A glutamate on a helix of 4-carboxymuconolactone decarboxylase, from Pseudomonadota, sits among lysine, isoleucine and asparagine neighbours in the site that this antibody Fv covers. The structures and the direction of every binding change described here come from computation, and none has been confirmed by measurement.

The target, which may be one domain of the enzyme, is: MVNNPGHQAFGDFAPAAADFTDRVLFGEVWERPQLNSRDRSLITITNLVSQYRINELGFHIKKGIENGLSKEEIIEVITHLAFYAGWPAAMSALNIAKNVFKDLDI

The starting Fv is: VH: QVQLRESGPGLVKPSQTLSLTCTVSGDSISKKSGLWNWIRQRPGRGLEWIGYIFGRDTINYNPSLRSRIAISLETAKNQLSLRLSSVSAADTAIYYCARQDQLKGKKYHGLAFGFWGQGTLVTVSS VL: DIQMTQSPSSLSASVGDRVTITCRASHNNYNELNWYQQKPGKAPKLLIYAASNLQSGVPSRFSGSGSRTDFTLTISSLQPEDFAAYYCQQKGSIQITFGQGTRLEIK

Numbering runs sequentially along each chain. Binder residues carry VH or VL, and unprefixed residues belong to the target. The glutamate is E66, and at the start it hydrogen-bonds to VH Y52 and VH N60, while VH F54 lies against K62, I65, E66 and L104. CDR-H1 meets the target's C-terminal end, and VL covers the stretch from E31 to N36. Each variant is compared with the reference, the best design so far.

The first variant carries VH K32E and VH L35F, both in CDR-H1, and its predicted affinity worsens. VH K32 has a backbone-to-backbone hydrogen bond with L104, and VH L35 only grazes E66. The variant cannot be placed reliably on the target, so its contacts are unknown. A new negative charge near D103 and D105 could be unwelcome, as could the bulkier ring.

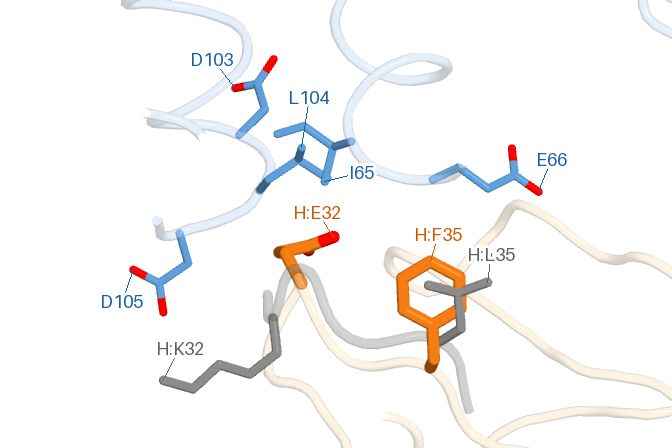
VH K32E and VH L35F near I65, E66 and D103 to D105, with old side chains gray, new ones orange and target residues blue. In every panel, a dashed line is a polar contact in that particular model; the discussion ignores those that don't recur across predictions.

With VH F54H and VL Y30Q, the binder is expected to bind less tightly. VH F54, in CDR-H2, covers a largely nonpolar surface that a more polar histidine may suit less well. VL Y30, in CDR-L1, hydrogen-bonds to the Q34 backbone and rests on L35 and N36, and glutamine gives up its ring. No trustworthy pose emerges to show which loss matters.

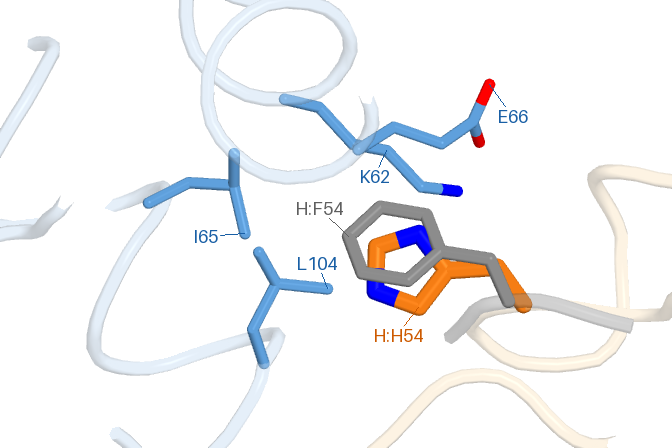
VH F54H with K62, I65, E66 and L104.

With VH L35Y and VL G92Q in place, modelled binding is weaker than for the reference. Both swaps enlarge residues that only brush the target, VH L35 at E66 and VL G92, in CDR-L3, at S37. Crowding is plausible, but the pose is again too uncertain to tell.

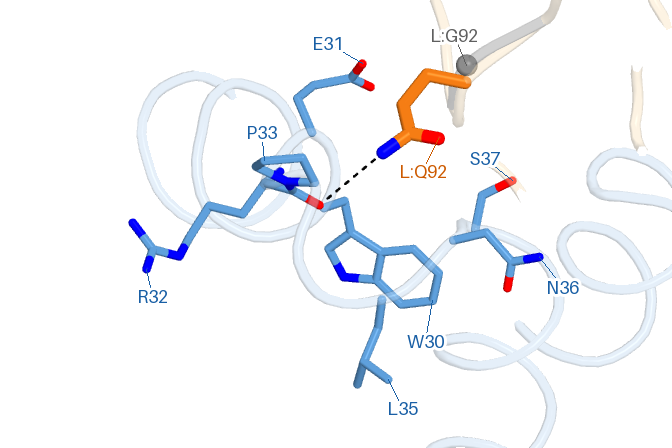
VL G92Q with W30 to P33 and L35 to S37.

The swap VH K32G is predicted to enhance affinity. Glycine keeps the backbone hydrogen bond to L104, which needs no side chain. Elsewhere, VH Y52 loses its packing on E66 and VH Q102 its packing on S70, so the contacts do not explain the gain. Glycine may simply let the loop settle more comfortably. This variant becomes the reference.

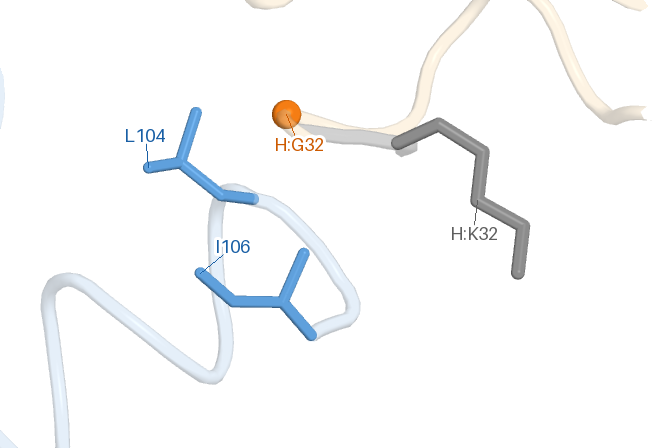
VH K32G with L104 and I106.

If VH T58D, VH L103T and VL E32K are made, binding is likely to be poorer. VH T58 lightly touches K62 and E66, and aspartate there puts a negative charge close to E66. In CDR-H3, VH T103 loses the leucine's contact with S70, while VL K32 loses the glutamate's hydrogen bond and packing with N36. Any of these could outweigh a new backbone bond from VL N29 to N36.

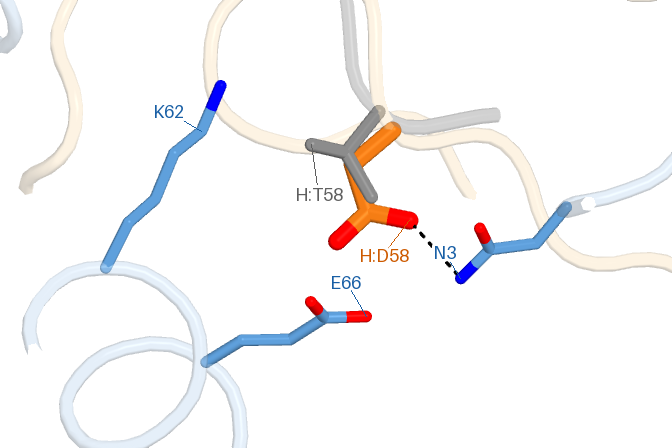
VH T58D with N3, K62 and E66.

If the binder takes on VH S30I, VH F54N and VL S93L, the complex is predicted to form far less readily. In the reference, VH S30 has no lasting contact, VL S93 lies against W30 and E31, and VH F54 covers its usual patch. The variant has no dependable pose. Replacing that phenylalanine with a small polar amide is a reasonable suspect, though it is not tested alone.

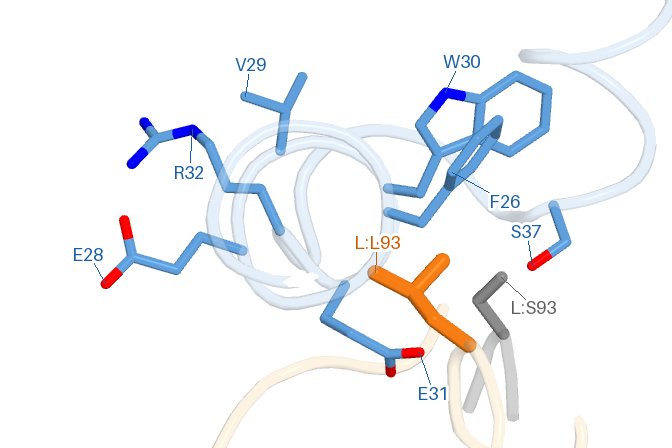
VL S93L, with the variant laid onto the earlier design's pose, near F26, W30, E31 and S37.

Next come VH G55S, VH Q102F and VH L103N, and predicted affinity falls. VH S55 turns a glancing contact into a hydrogen bond with K62, and VH N103 trades packing on S70 for a bond to the G68 backbone. However, VH Q102 now hydrogen-bonds to the I65 backbone in the reference, and phenylalanine can only lean on I65 and E66. Backbone bonds from VH I59 to N3 and VL I94 to E31 also disappear, so the new bonds come at a price.

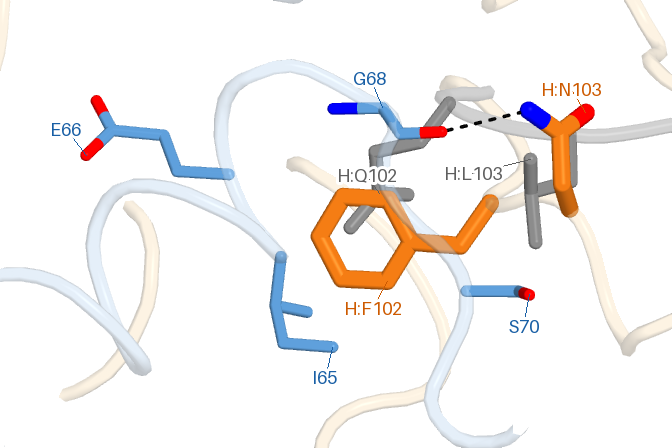
VH Q102F and VH L103N with I65, E66, G68 and S70.

With VH S30M, VH S33L and VH G55H, the binder is expected to hold the target less tightly. All three reach further than the residues they replace: VH M30 grazes L104, VH L33 presses on I65 and I106, and VH H55 on K62 and L104. Yet the backbone bond between VH G32 and L104 is lost, suggesting that the added bulk displaces the loop.

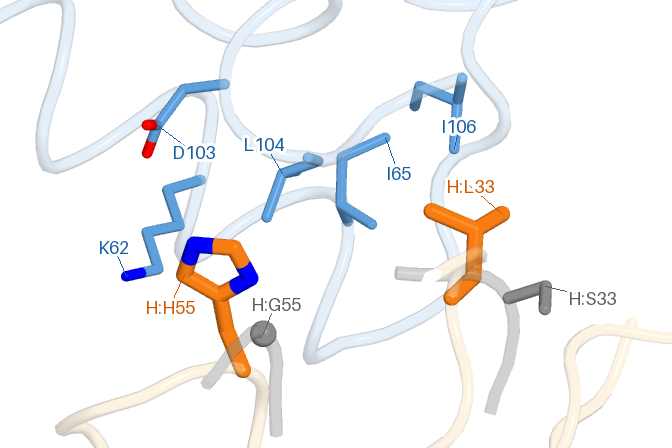
VH G55H and VH S33L with K62, I65, D103, L104 and I106.

With VL Y30H and VL G92T in place, computed binding is stronger than for the reference. The tyrosine, which in the reference touches N36 and hydrogen-bonds to D39, gives way to a compact polar ring that bonds to the P33 backbone and lies along L35 and N36. VL T92 replaces a faint contact at S37 with a hydrogen bond to E31, perhaps fitting where the longer glutamine might not. VH R56 also gains a bond to the D103 backbone. The two swaps share the credit and are carried forward.

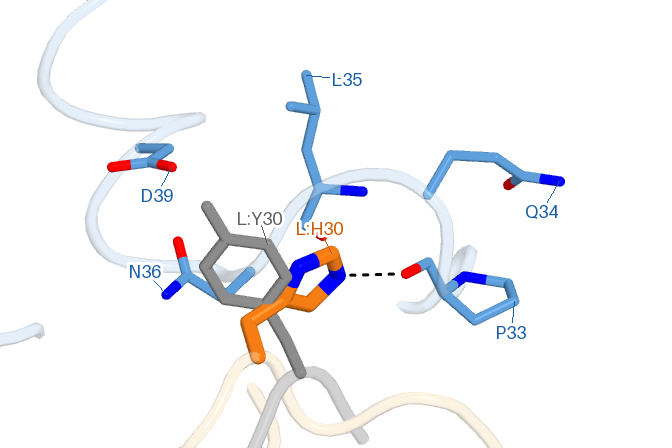
VL Y30H with P33 to N36 and D39.

The swap VH K107G is predicted to be affinity-neutral. Neither lysine nor glycine at this CDR-H3 position keeps contact with the target, so there is little to lose or gain. The reference stays as it is.

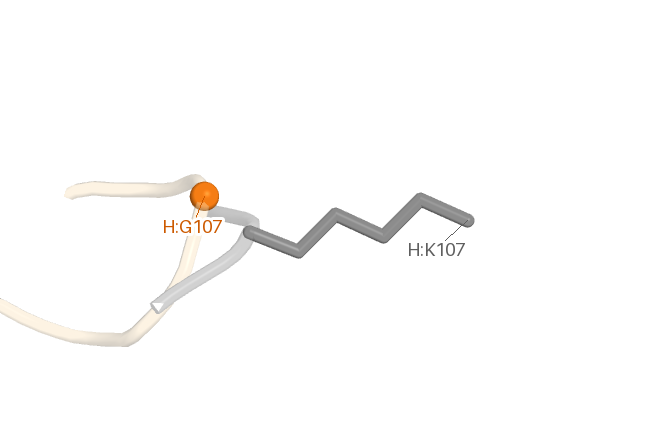
VH K107G, with no target residue close enough to be drawn.

If VH G34H and VH I59T are made, binding is likely to be comparable. VH position 34 stays clear of the target with either residue. VH I59 rests on V2 and shares a backbone hydrogen bond with N3, whereas threonine only skims both. This hold on the N-terminus seems to contribute little, and neither swap is kept.

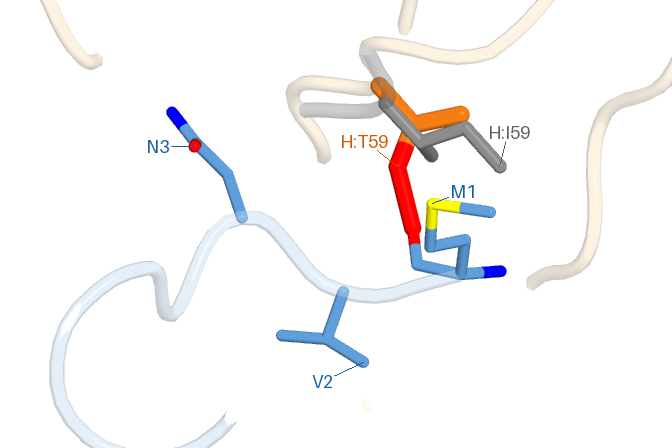
VH I59T with M1, V2 and N3.

If the binder takes on VH T58S and VH I59L, the complex is predicted to form just as readily. VH S58 turns a light touch into a hydrogen bond with E66, and VH L59 keeps the contact with V2 but drops the bond to N3. The effects may cancel, or both may be small. The reference is unchanged.

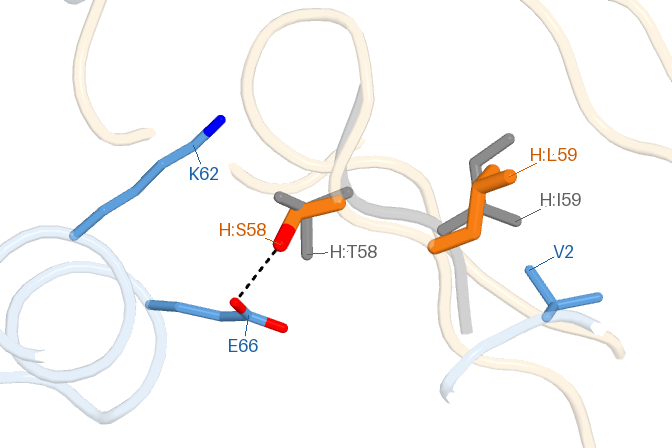
VH I59L and VH T58S with V2, K62 and E66.

The next variant combines VH S33M, VH F54G and VL S93I, and predicted affinity worsens sharply. VH S33 grazes I65 and I106 in the reference, and VL S93 bonds to E31 through its backbone. Glycine removes the whole VH F54 side chain from K62, I65, E66 and L104. No reliable pose is found, as with every replacement of this ring, which points to its importance without isolating it.

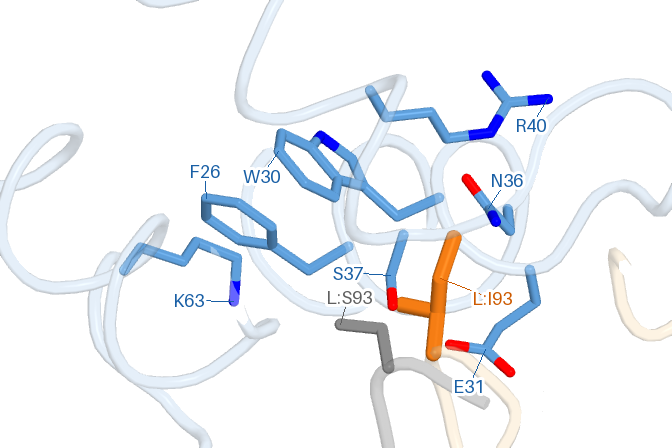
VL S93I, with the variant laid onto the earlier design's pose, near F26, W30, E31, S37 and K63.

With VH G32R, VH Y52W and VH Y61H, the binder is expected to bind much less tightly. VH R32 exchanges the backbone bond with L104 for a bond to the D103 backbone and packing on both residues. VH W52 still bonds to and covers E66, and VH H61 moves from brushing M1 and N3 to resting on V2. Although some contacts appear elsewhere, VH R56 lets go of D103, and VH Q102 of I65 and G68. The larger side chains may shift the interface, but the contacts do not readily explain so large a drop.

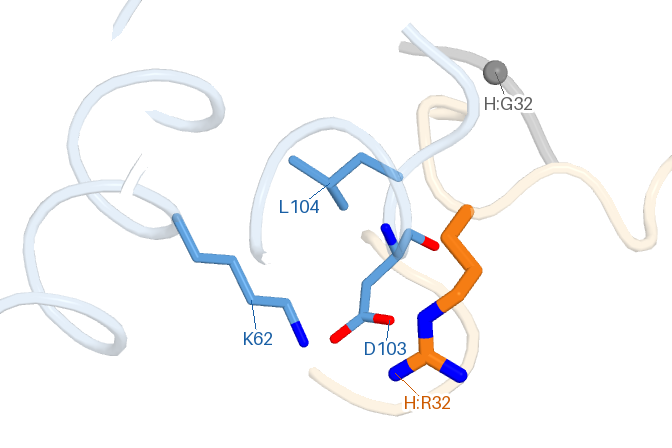
VH G32R, with the old binder laid onto the new pose, near K62, D103 and L104.

With VH Y108G, VH G110R and VL S93L in place, modelled binding is stronger than for the reference. VL L93 keeps the backbone bond to E31 and adds contact with F26 and W30, aromatic partners well suited to leucine. Neither CDR-H3 position had a steady contact before. Now VH G108 skims R38 and E73, and VH R110 lies against R38 despite their like charges. Between them, VH H109 gains a backbone bond to R38 and packing on S70. All three swaps are carried forward, with the credit undivided. VL S93L also appeared in a much poorer variant, which suggests that its companions there did the damage.

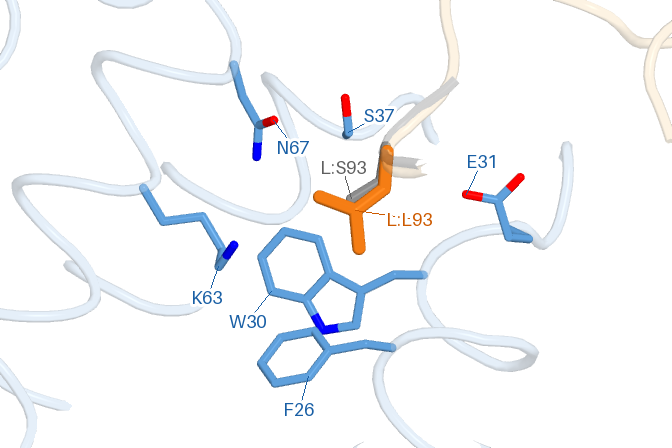
VL S93L with F26, W30, E31, S37, K63 and N67.

The pair VH D57M and VL T92A is predicted to reduce affinity. VH D57 forms a salt bridge with K62, while the uncharged methionine merely brushes Q8. Alanine lacks the hydroxyl of VL T92 and loses its hydrogen bond to E31, and neighbouring VL L93 slips off F26 and W30. Either lost polar interaction could account for the decline.

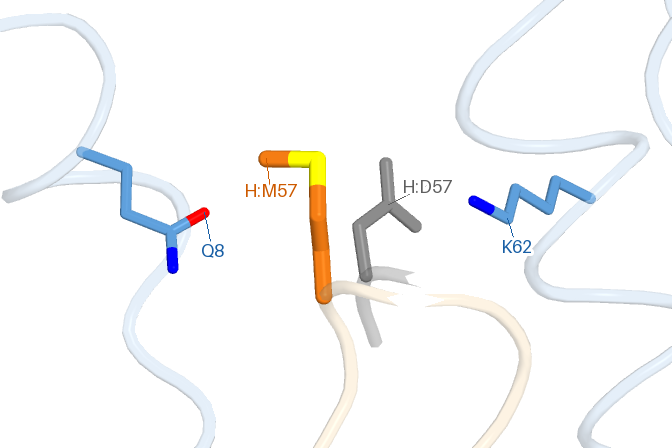
VH D57M with Q8 and K62.

If VH Y52S is made, binding is likely to be far poorer. This lone swap is easier to read: tyrosine both hydrogen-bonds to E66 and packs against it, while serine has a hydroxyl but apparently lacks the reach. CDR-H1 also loses contact with D105 and I106, and VH G55 its backbone bond to K62, suggesting that the ring helps seat the surrounding loops. Contact with E66 is not restored enough by a new bond from VH N60 to make up for this.

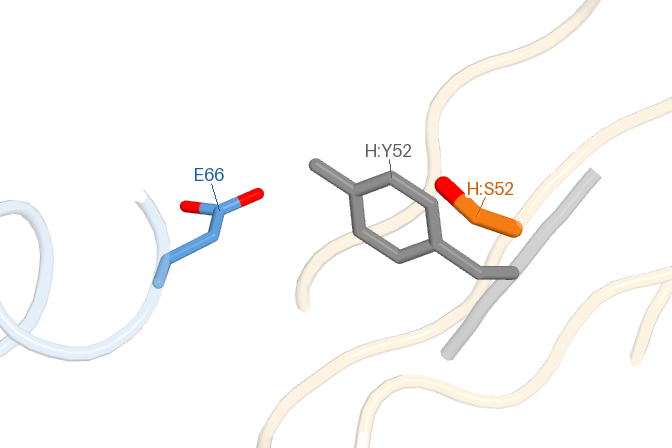
VH Y52S with E66.

If the binder takes on VH Q102M and VH H109L, the complex is predicted to form far less readily. Methionine touches I65 but loses the glutamine's hydrogen bond to that backbone and its packing on G68. Leucine keeps only S70, losing the histidine's packing on E73 and its backbone bonds to R38 and E73. CDR-H1 contacts fall away too. This polar stretch of the target seems poorly served by nonpolar replacements.

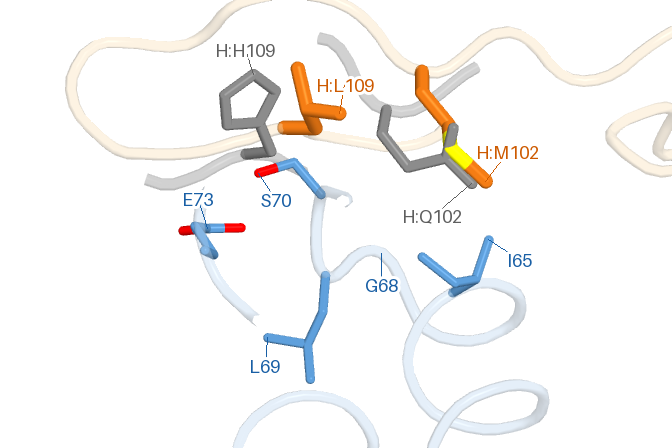
VH H109L and VH Q102M with I65, G68, L69, S70 and E73.

The best design overall carries VH K32G, VH Y108G and VH G110R with VL Y30H, VL G92T and VL S93L. It is predicted to bind far better than the starting Fv, with moderate confidence in the modelled interface.

Its sequence is: VH: QVQLRESGPGLVKPSQTLSLTCTVSGDSISKGSGLWNWIRQRPGRGLEWIGYIFGRDTINYNPSLRSRIAISLETAKNQLSLRLSSVSAADTAIYYCARQDQLKGKKGHRLAFGFWGQGTLVTVSS VL: DIQMTQSPSSLSASVGDRVTITCRASHNNHNELNWYQQKPGKAPKLLIYAASNLQSGVPSRFSGSGSRTDFTLTISSLQPEDFAAYYCQQKTLIQITFGQGTRLEIK

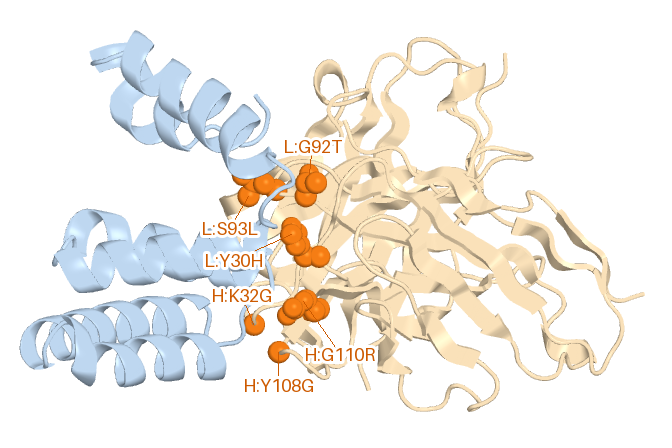
The whole final complex, with the target pale blue, the binder pale orange and side chains that differ from the start as orange spheres.

For this target, the predictions favor a binder anchored on the helix around E66. They favor tyrosine at VH 52, with the reach to bond to that glutamate, and glycine over lysine at VH 32, where the backbone meets L104. These two preferences rest on single swaps. Combined swaps suggest phenylalanine at VH 54 to cover K62, I65 and L104, aspartate at VH 57 to pair with K62, and polar glutamine and histidine at VH 102 and VH 109 for the stretch from I65 to E73. On the VL side, they favor histidine at 30 along P33 to N36, glutamate at 32 for N36, threonine at 92 for E31, and leucine at 93 against F26 and W30.

VH 34, VH 59 and VH 107 appear tolerant of the changes tried. The predictions discourage shrinking the CDR-H2 aromatics, placing negative charge beside E66, adding bulk where CDR-H1 meets the target, and replacing hydrogen-bonding side chains in CDR-H3 with nonpolar ones.